Q: The target is a phosphopantetheine binding protein from Pseudomonadota.

Target sequence: MNTTTVNQARDIVKKSIIDVLEIEEINNNDDFFNVGGCSLTALDVIEKINEQTGKKIPLREFLSDPTPDALAEILCDMKQ

Starting antibody Fv: VH: QVQLQESGAEVMKPGASVKISCKATGYTYAVKNIEWVKQRPGHGLEWIGEIFPSLGIIYYNEKFKGKATFTADTSSNTAYMQLSSLTSEDSAVYYCARFGRSGSYWGQGTTLTVSS VL: DIELTQSPATLSVTPGDSVSLSCRASQSVDQFLHWYQQKSHESPRLLIKYASTLESGIPSRFSGSGSGTDFTLSINSVETEDFGMYFCQQTNSIPITFGGGTKLEIK

Structure prediction before any mutation:
Amino acid sequence: MNTTTVNQARDIVKKSIIDVLEIEEINNNDDFFNVGGCSLTALDVIEKINEQTGKKIPLREFLSDPTPDALAEILCDMKQ
Amino acid sequence: QVQLQESGAEVMKPGASVKISCKATGYTYAVKNIEWVKQRPGHGLEWIGEIFPSLGIIYYNEKFKGKATFTADTSSNTAYMQLSSLTSEDSAVYYCARFGRSGSYWGQGTTLTVSS
Amino acid sequence: DIELTQSPATLSVTPGDSVSLSCRASQSVDQFLHWYQQKSHESPRLLIKYASTLESGIPSRFSGSGSGTDFTLSINSVETEDFGMYFCQQTNSIPITFGGGTKLEIK
Repeated sequence: MNTTTVNQARDIVKKSIIDVLEIEEINNNDDFFNVGGCSLTALDVIEKINEQTGKKIPLREFLSDPTPDALAEILCDMKQ
Repeated sequence: QVQLQESGAEVMKPGASVKISCKATGYTYAVKNIEWVKQRPGHGLEWIGEIFPSLGIIYYNEKFKGKATFTADTSSNTAYMQLSSLTSEDSAVYYCARFGRSGSYWGQGTTLTVSS
Repeated sequence: DIELTQSPATLSVTPGDSVSLSCRASQSVDQFLHWYQQKSHESPRLLIKYASTLESGIPSRFSGSGSGTDFTLSINSVETEDFGMYFCQQTNSIPITFGGGTKLEIK
């Protein structure tokens, strides 16, 4: 999978967060740390997204703007 | 809209310590991360490190470990950098900043002069 | 640490000229490269974020391109207010690093 749409990227981000945190859902503008995330689970999400997209979001970028919307935009901007 | 306001210029003696503040205004809640940057003539811009106050995370550039200490007061939206054991090499302009997805914001700079 | 090498160190131009400034990273920073302008006695001003995204309020004569290790800031038809220092910055890896700068000066 090498999707380029922001909607597809957002779906990958949301599913990755849901799977790692074992939660039911996350809204597009929910802050990862407000829904039960921590630094260690952030690394797990980054790796899970990397497995699906071949794109490894830098941890610092994740920590600065940790919402599905922001992370999807980052993924769309990144090169494979 | 978002503004970062630093404390005023400082003149210090070698061996002293100084604490520079960075107050964020225009936010309705605490700033997520604050960066500190040093600028000396002829040396460009050097990132000192960053603090994520609500996460309790601090990253220091290895070059500045032991020199700089970051703290923050989330209730007042104010970050602090303390510089210890001052030498003439610490004379510089110090910026606080926020580097984020929506852009970057910079304080006005704090000039520190360390003179014997 | 990721080193950012800017070239040239100085560009001397006449208003109306078009210029390109180079920033080369010692290893890939993907799209996490940003461009700043700094005038004497002022804080840095963000021009381009994430290699090619123009910051709100920045004139469209500024543009950025590149990815990975080679990046370019272009100024189409330089204006008198554009003279000053230009820095690239990477946020891909800690420590965050800046290039040494390019001085854009009047010829």

All structures and outcomes here are computed predictions, with no measurements behind them.

Numbering each chain sequentially, the first trial is F to G at heavy-chain position 52, whose ring rests against target L63. What happens?

A: The modelled interface deteriorates. Glycine makes no lasting contact, and heavy-chain F99 loses its backbone hydrogen bond to target R60. Removing the ring probably leaves the leucine uncovered.

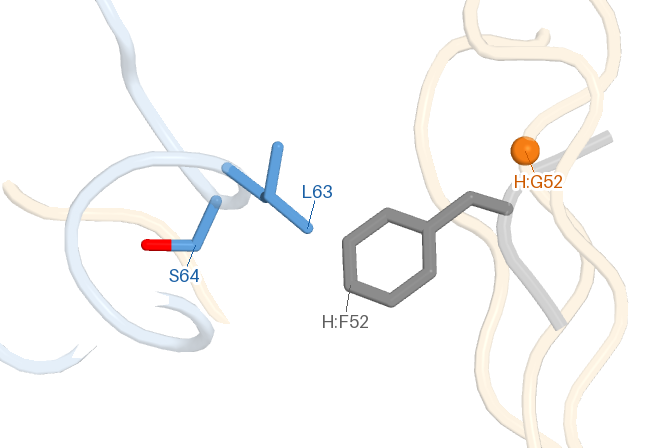
F to G at heavy-chain 52 near target L63 and S64, with the old side chain gray, the new orange and target residues blue. Only one of the repeated predictions is pictured each time, with dashes for its possible hydrogen bonds; some don't hold up in repeat predictions, and the text doesn't count them.

Q: What about D to S at light-chain position 30 with N to K at 92? The aspartate hydrogen-bonds to target K79's backbone; the asparagine grazes target P58.

A: The modelled interface deteriorates sharply. Serine loses the bond and only brushes target M78, while lysine still just grazes P58. The missing bond may contribute.

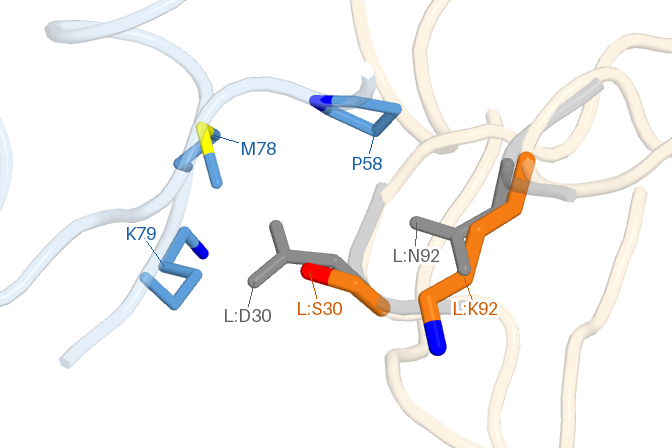
Light-chain D to S at 30 and N to K at 92, with target P58, M78 and K79.

Q: And F to M at heavy-chain position 52, replacing the ring against target L63?

A: The modelled interface deteriorates, although methionine still reaches L63. Taken with glycine, this suggests a broad, rigid ring suits the spot.

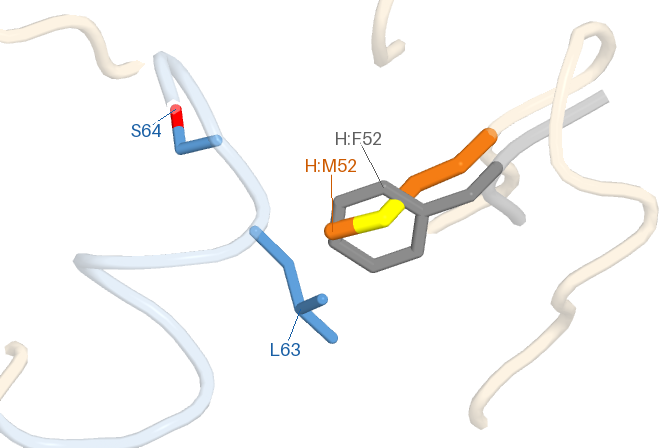
F to M at heavy-chain 52, with target L63 and S64.

Q: Next come D to H at light-chain position 30 and Y to Q at 50. The old residues hydrogen-bond to target K79's backbone and target E61, respectively.

A: A large deterioration of the modelled interface follows. Histidine lies against target M78, glutamine makes no stable contact, and light-chain F32 leaves M78. Losing both hydrogen bonds is a plausible cause.

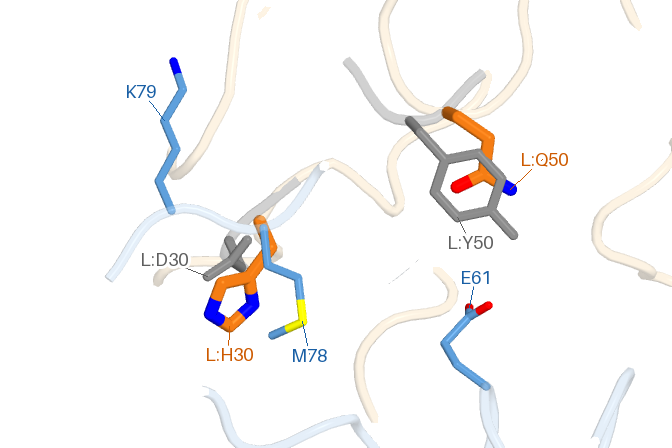
Light-chain D to H at 30 and Y to Q at 50, with target E61, M78 and K79.

Q: Now take R to H at heavy-chain position 101, plus light-chain D to Y at 30, F to N at 32 and Y to H at 50. The arginine bonds to target D65 and forms salt bridges with E73 and D77. The phenylalanine covers target P58, E61, I74 and M78; the other two bond to target K79 and E61.

A: The modelled interface deteriorates severely, and the antibody cannot be placed reliably. New contacts are therefore unknown, and no single mutation can be blamed.

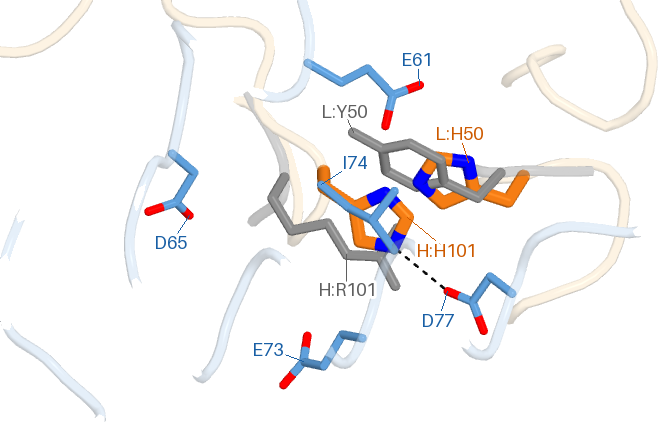
R to H at heavy-chain 101 and Y to H at light-chain 50, with target E61, D65, E73, I74 and D77.

Q: What of F to M at heavy-chain position 99 with I to R at light-chain 94? F99's backbone bonds to target R60, which I94 skims.

A: Here the modelled interface deteriorates greatly. Methionine loses the bond, only skimming target R60 and S64. The new arginine sits against R60, where like charges may repel.

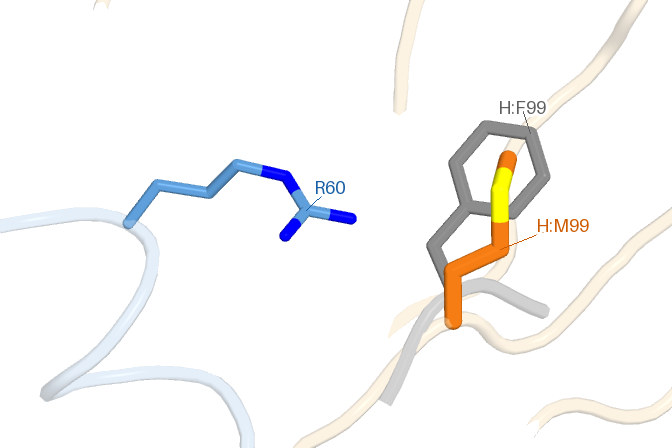
F to M at heavy-chain 99, with target R60.

Q: Suppose we try E to W at heavy-chain position 35 and Y to L at 59. These form a salt bridge with target R60 and touch target L63, respectively.

A: The modelled interface is essentially unchanged, so neither is kept. Tryptophan lies against R60, leucine grazes it, and heavy-chain I57 takes up L63. The new packing may offset the lost salt bridge.

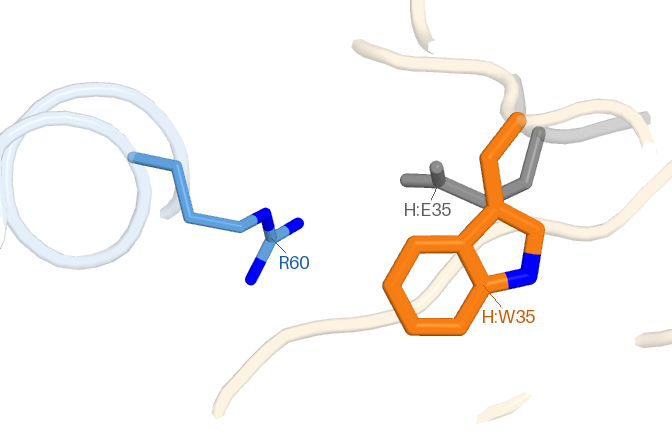
E to W at heavy-chain 35, with target R60.

Q: How about Y to G at heavy-chain position 29, which has no lasting target contact?

A: The modelled interface improves, making this the running best. Glycine makes no contact either, but heavy-chain K32 now meets target S64 and P66. The loop may settle differently without the bulky ring.

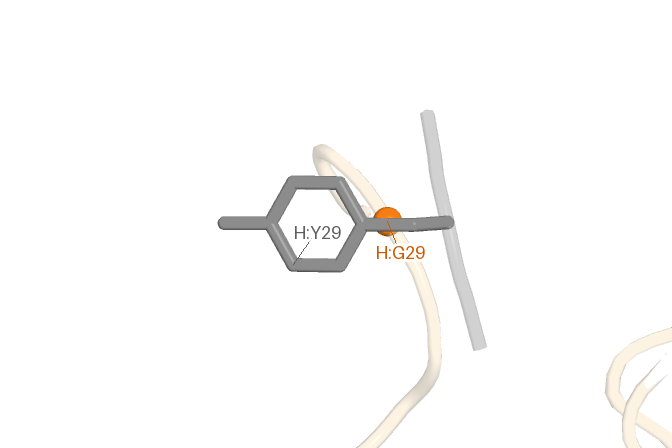
Y to G at heavy-chain 29, with no target residue close enough to draw.

Q: Next are D to N at light-chain position 30 and N to Y at 92. The aspartate now touches target M78 and K79, retaining its hydrogen bond; the asparagine grazes target P58.

A: The modelled interface improves, and both join the running best. N30 preserves those contacts without the charge, and Y92 rests against P58. Aromatic rings pair well with proline, though either mutation could be responsible.

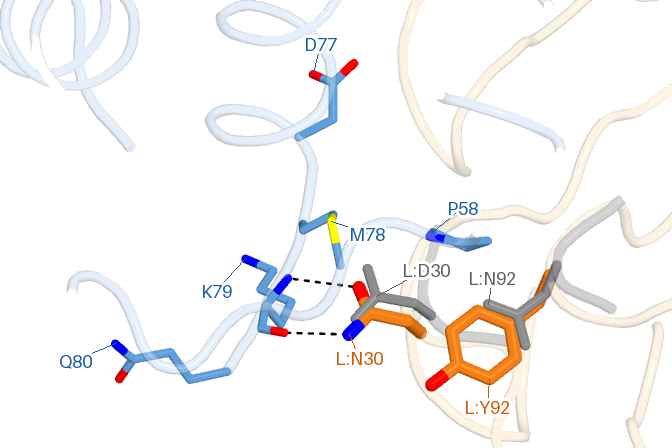
Light-chain D to N at 30 and N to Y at 92, with target P58, D77, M78, K79 and Q80.

Q: Consider heavy-chain N to Q at position 33 and E to Y at 50, with light-chain F to L at 32 and Y to F at 92. N33 brushes target R60 and S64, E50 forms a salt bridge with R60, F32 covers the patch around target I74, and Y92 meets target P58.

A: The modelled interface deteriorates heavily. Glutamine meets S64 and F92 keeps P58, but the salt bridge goes and leucine misses target I74 and M78. Heavy-chain R98 and R101 also lose bonds to target D65. Several losses probably add up.

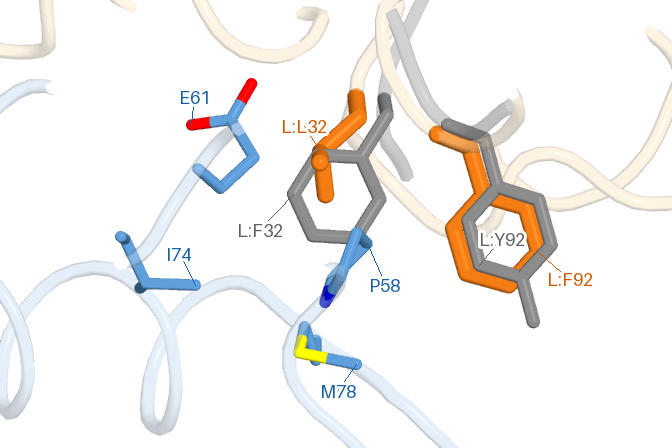
Light-chain F to L at 32 and Y to F at 92, with target P58, E61, I74 and M78.

Q: And L to G at heavy-chain position 55 with I to M at light-chain 96? The leucine touches target F33 and L63, the isoleucine target R60.

A: The modelled interface deteriorates. Methionine keeps R60, but glycine scarcely reaches F33, and heavy-chain K32 loses its salt bridge to target D31. Heavy-chain I57 meets F33 instead, perhaps an incomplete replacement.

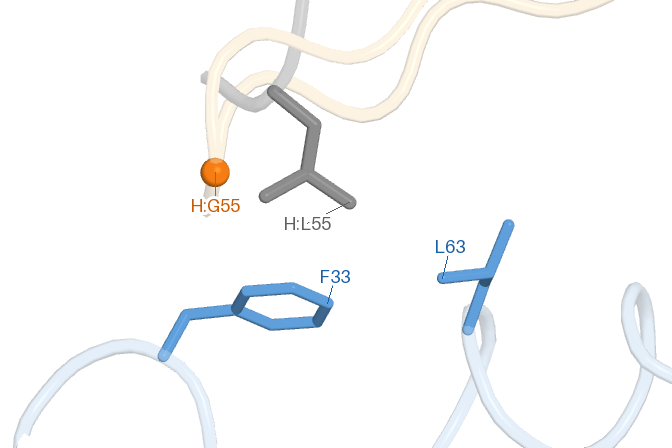
L to G at heavy-chain 55, with target F33 and L63.

Q: What follows from Y to N at light-chain position 92 and I to F at 96, which contact target P58 and R60, respectively?

A: The modelled interface deteriorates markedly. Phenylalanine keeps R60, but asparagine loses P58, and light-chain N30 lets go of target M78 and K79. Losing one ring or crowding in another may shift the light chain.

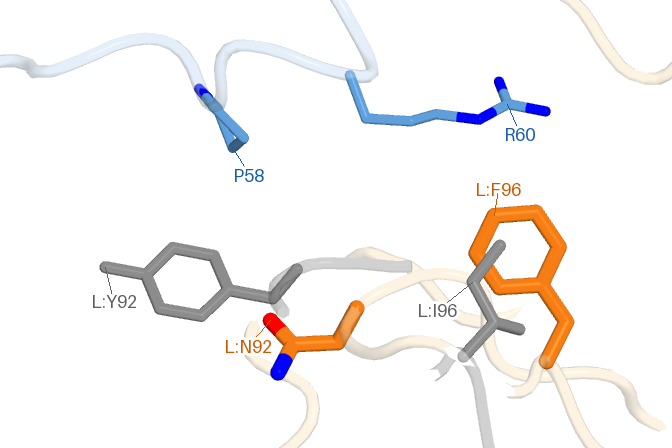
Light-chain I to F at 96 and Y to N at 92, with target P58 and R60.

Q: What about Y to F alone at light-chain position 92, against target P58?

A: The modelled interface holds about level, and tyrosine stays. Phenylalanine also meets P58, so the hydroxyl seems dispensable.

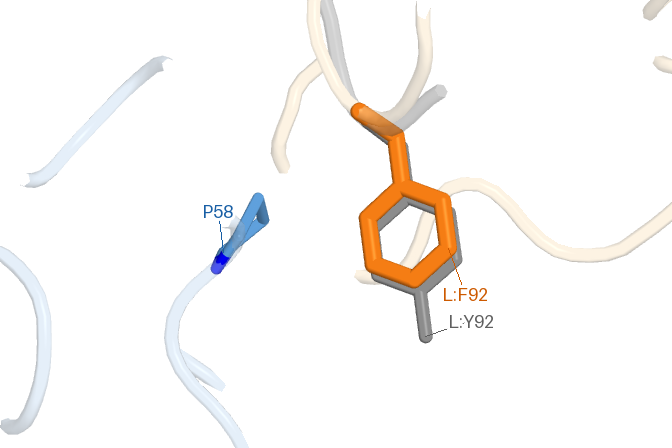
Y to F at light-chain 92, with target P58.

Q: Now try F to Y at heavy-chain position 52, touching target L63 and S64, with F to V at light-chain 32, covering target P58, E61, I74 and M78.

A: The modelled interface deteriorates substantially. Tyrosine keeps both contacts, whereas valine retains only E61, and light-chain N30 loses its hydrogen bond. Valine is probably too small, though its effect isn't isolated.

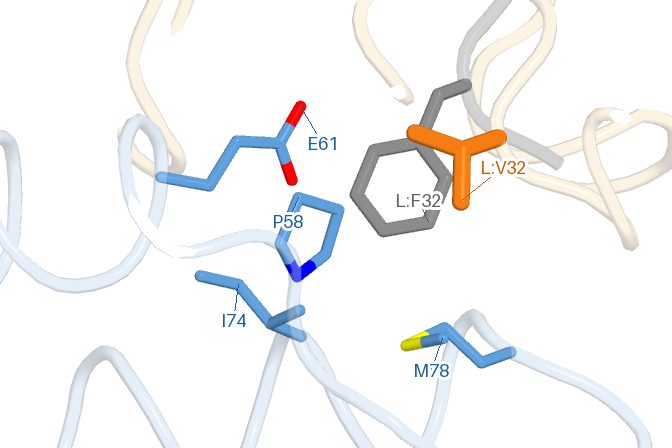
F to V at light-chain 32, with target P58, E61, I74 and M78.

Q: How do N to D at light-chain position 30 and Q to E at 31 fare? Both touch target M78 and K79; N30 bonds to K79's backbone, and Q31 also reaches target D77.

A: The modelled interface deteriorates. Aspartate bonds to target Q80 instead, while glutamate takes over the K79 bond but leaves D77. Added negative charge may be unwelcome near that acid.

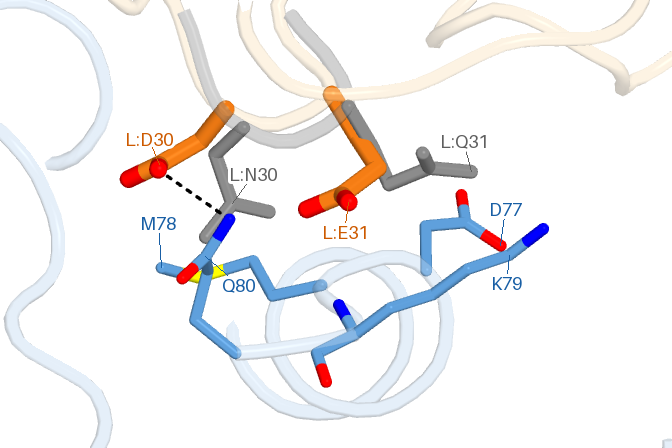
Light-chain Q to E at 31 and N to D at 30, with target D77, M78, K79 and Q80.

Q: And N to P at light-chain position 30 with Y to F at 50? N30 bonds to target K79; Y50 bonds to target E61 and touches D77.

A: The modelled interface deteriorates steeply. The replacements only graze K79 and E61, probably because neither side chain can hydrogen-bond.

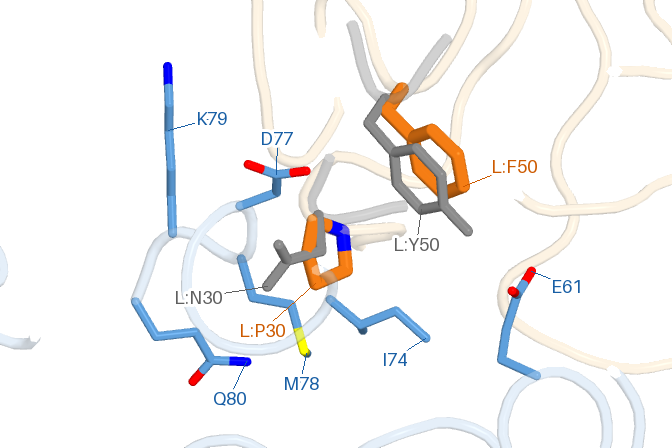
Light-chain Y to F at 50 and N to P at 30, with target E61, I74, D77, M78, K79 and Q80.

Q: Take heavy-chain A to P at position 30, R to Y at 101 and G to D at 103, plus light-chain T to S at 91. A30 and G103 lack stable contacts. R101 engages target D65, E73, I74 and D77, and T91 bonds to target E61.

A: The modelled interface improves, and all four enter the running best. Y101 gives up the salt bridges but keeps its backbone bond to D65 and lies across target A70, E73 and I74. Heavy-chain S102 gains bonds to D65, while F99 loses its bond to target R60. S91 still bonds to E61; P30 and D103 make no lasting contact. The ring may suit this partly nonpolar helix face, but the credit cannot be divided.

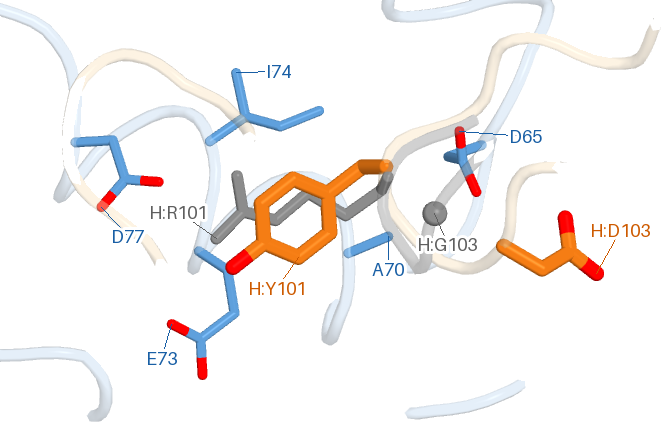
Heavy-chain R to Y at 101 and G to D at 103, with target D65, A70, E73, I74 and D77.

Q: Which design is best overall?

A: That last one, whose modelled interface is confidently placed and greatly improved over the start. It carries heavy-chain G29, P30, Y101 and D103, and light-chain N30, S91 and Y92.

Final sequence: VH: QVQLQESGAEVMKPGASVKISCKATGYTGPVKNIEWVKQRPGHGLEWIGEIFPSLGIIYYNEKFKGKATFTADTSSNTAYMQLSSLTSEDSAVYYCARFGYSDSYWGQGTTLTVSS VL: DIELTQSPATLSVTPGDSVSLSCRASQSVNQFLHWYQQKSHESPRLLIKYASTLESGIPSRFSGSGSGTDFTLSINSVETEDFGMYFCQQSYSIPITFGGGTKLEIK

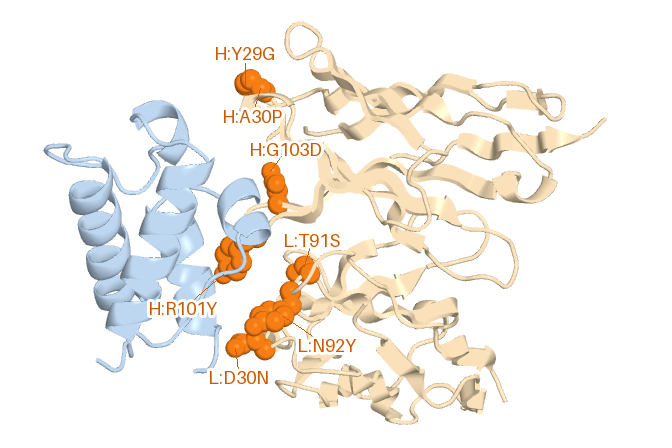
The final complex, target pale blue and binder pale orange, with changed side chains as orange spheres.

Q: What does this target want from a binder?

A: The predictions favor rings on its nonpolar patches: light-chain F32 over target P58, I74 and M78, tyrosine or phenylalanine at light-chain 92 against P58, and heavy-chain F52 on target L63, with heavy-chain L55 covering target F33. Heavy-chain 101 accommodates tyrosine, so its salt bridges appear optional.

They also favor polar partners: light-chain N30 for target K79's backbone, light-chain Y50 and S91 for target E61, heavy-chain R98 and S102 for target D65, and heavy-chain E50 for target R60. Glycine is preferred to tyrosine at heavy-chain 29.

They disfavor replacing heavy-chain F52 with glycine or methionine. On the less certain evidence of combined mutations, avoid shrinking light-chain F32 or heavy-chain L55, removing the hydrogen bonds at light-chain 30 and 50, placing positive charge beside target R60, or adding acids at light-chain 30 and 31.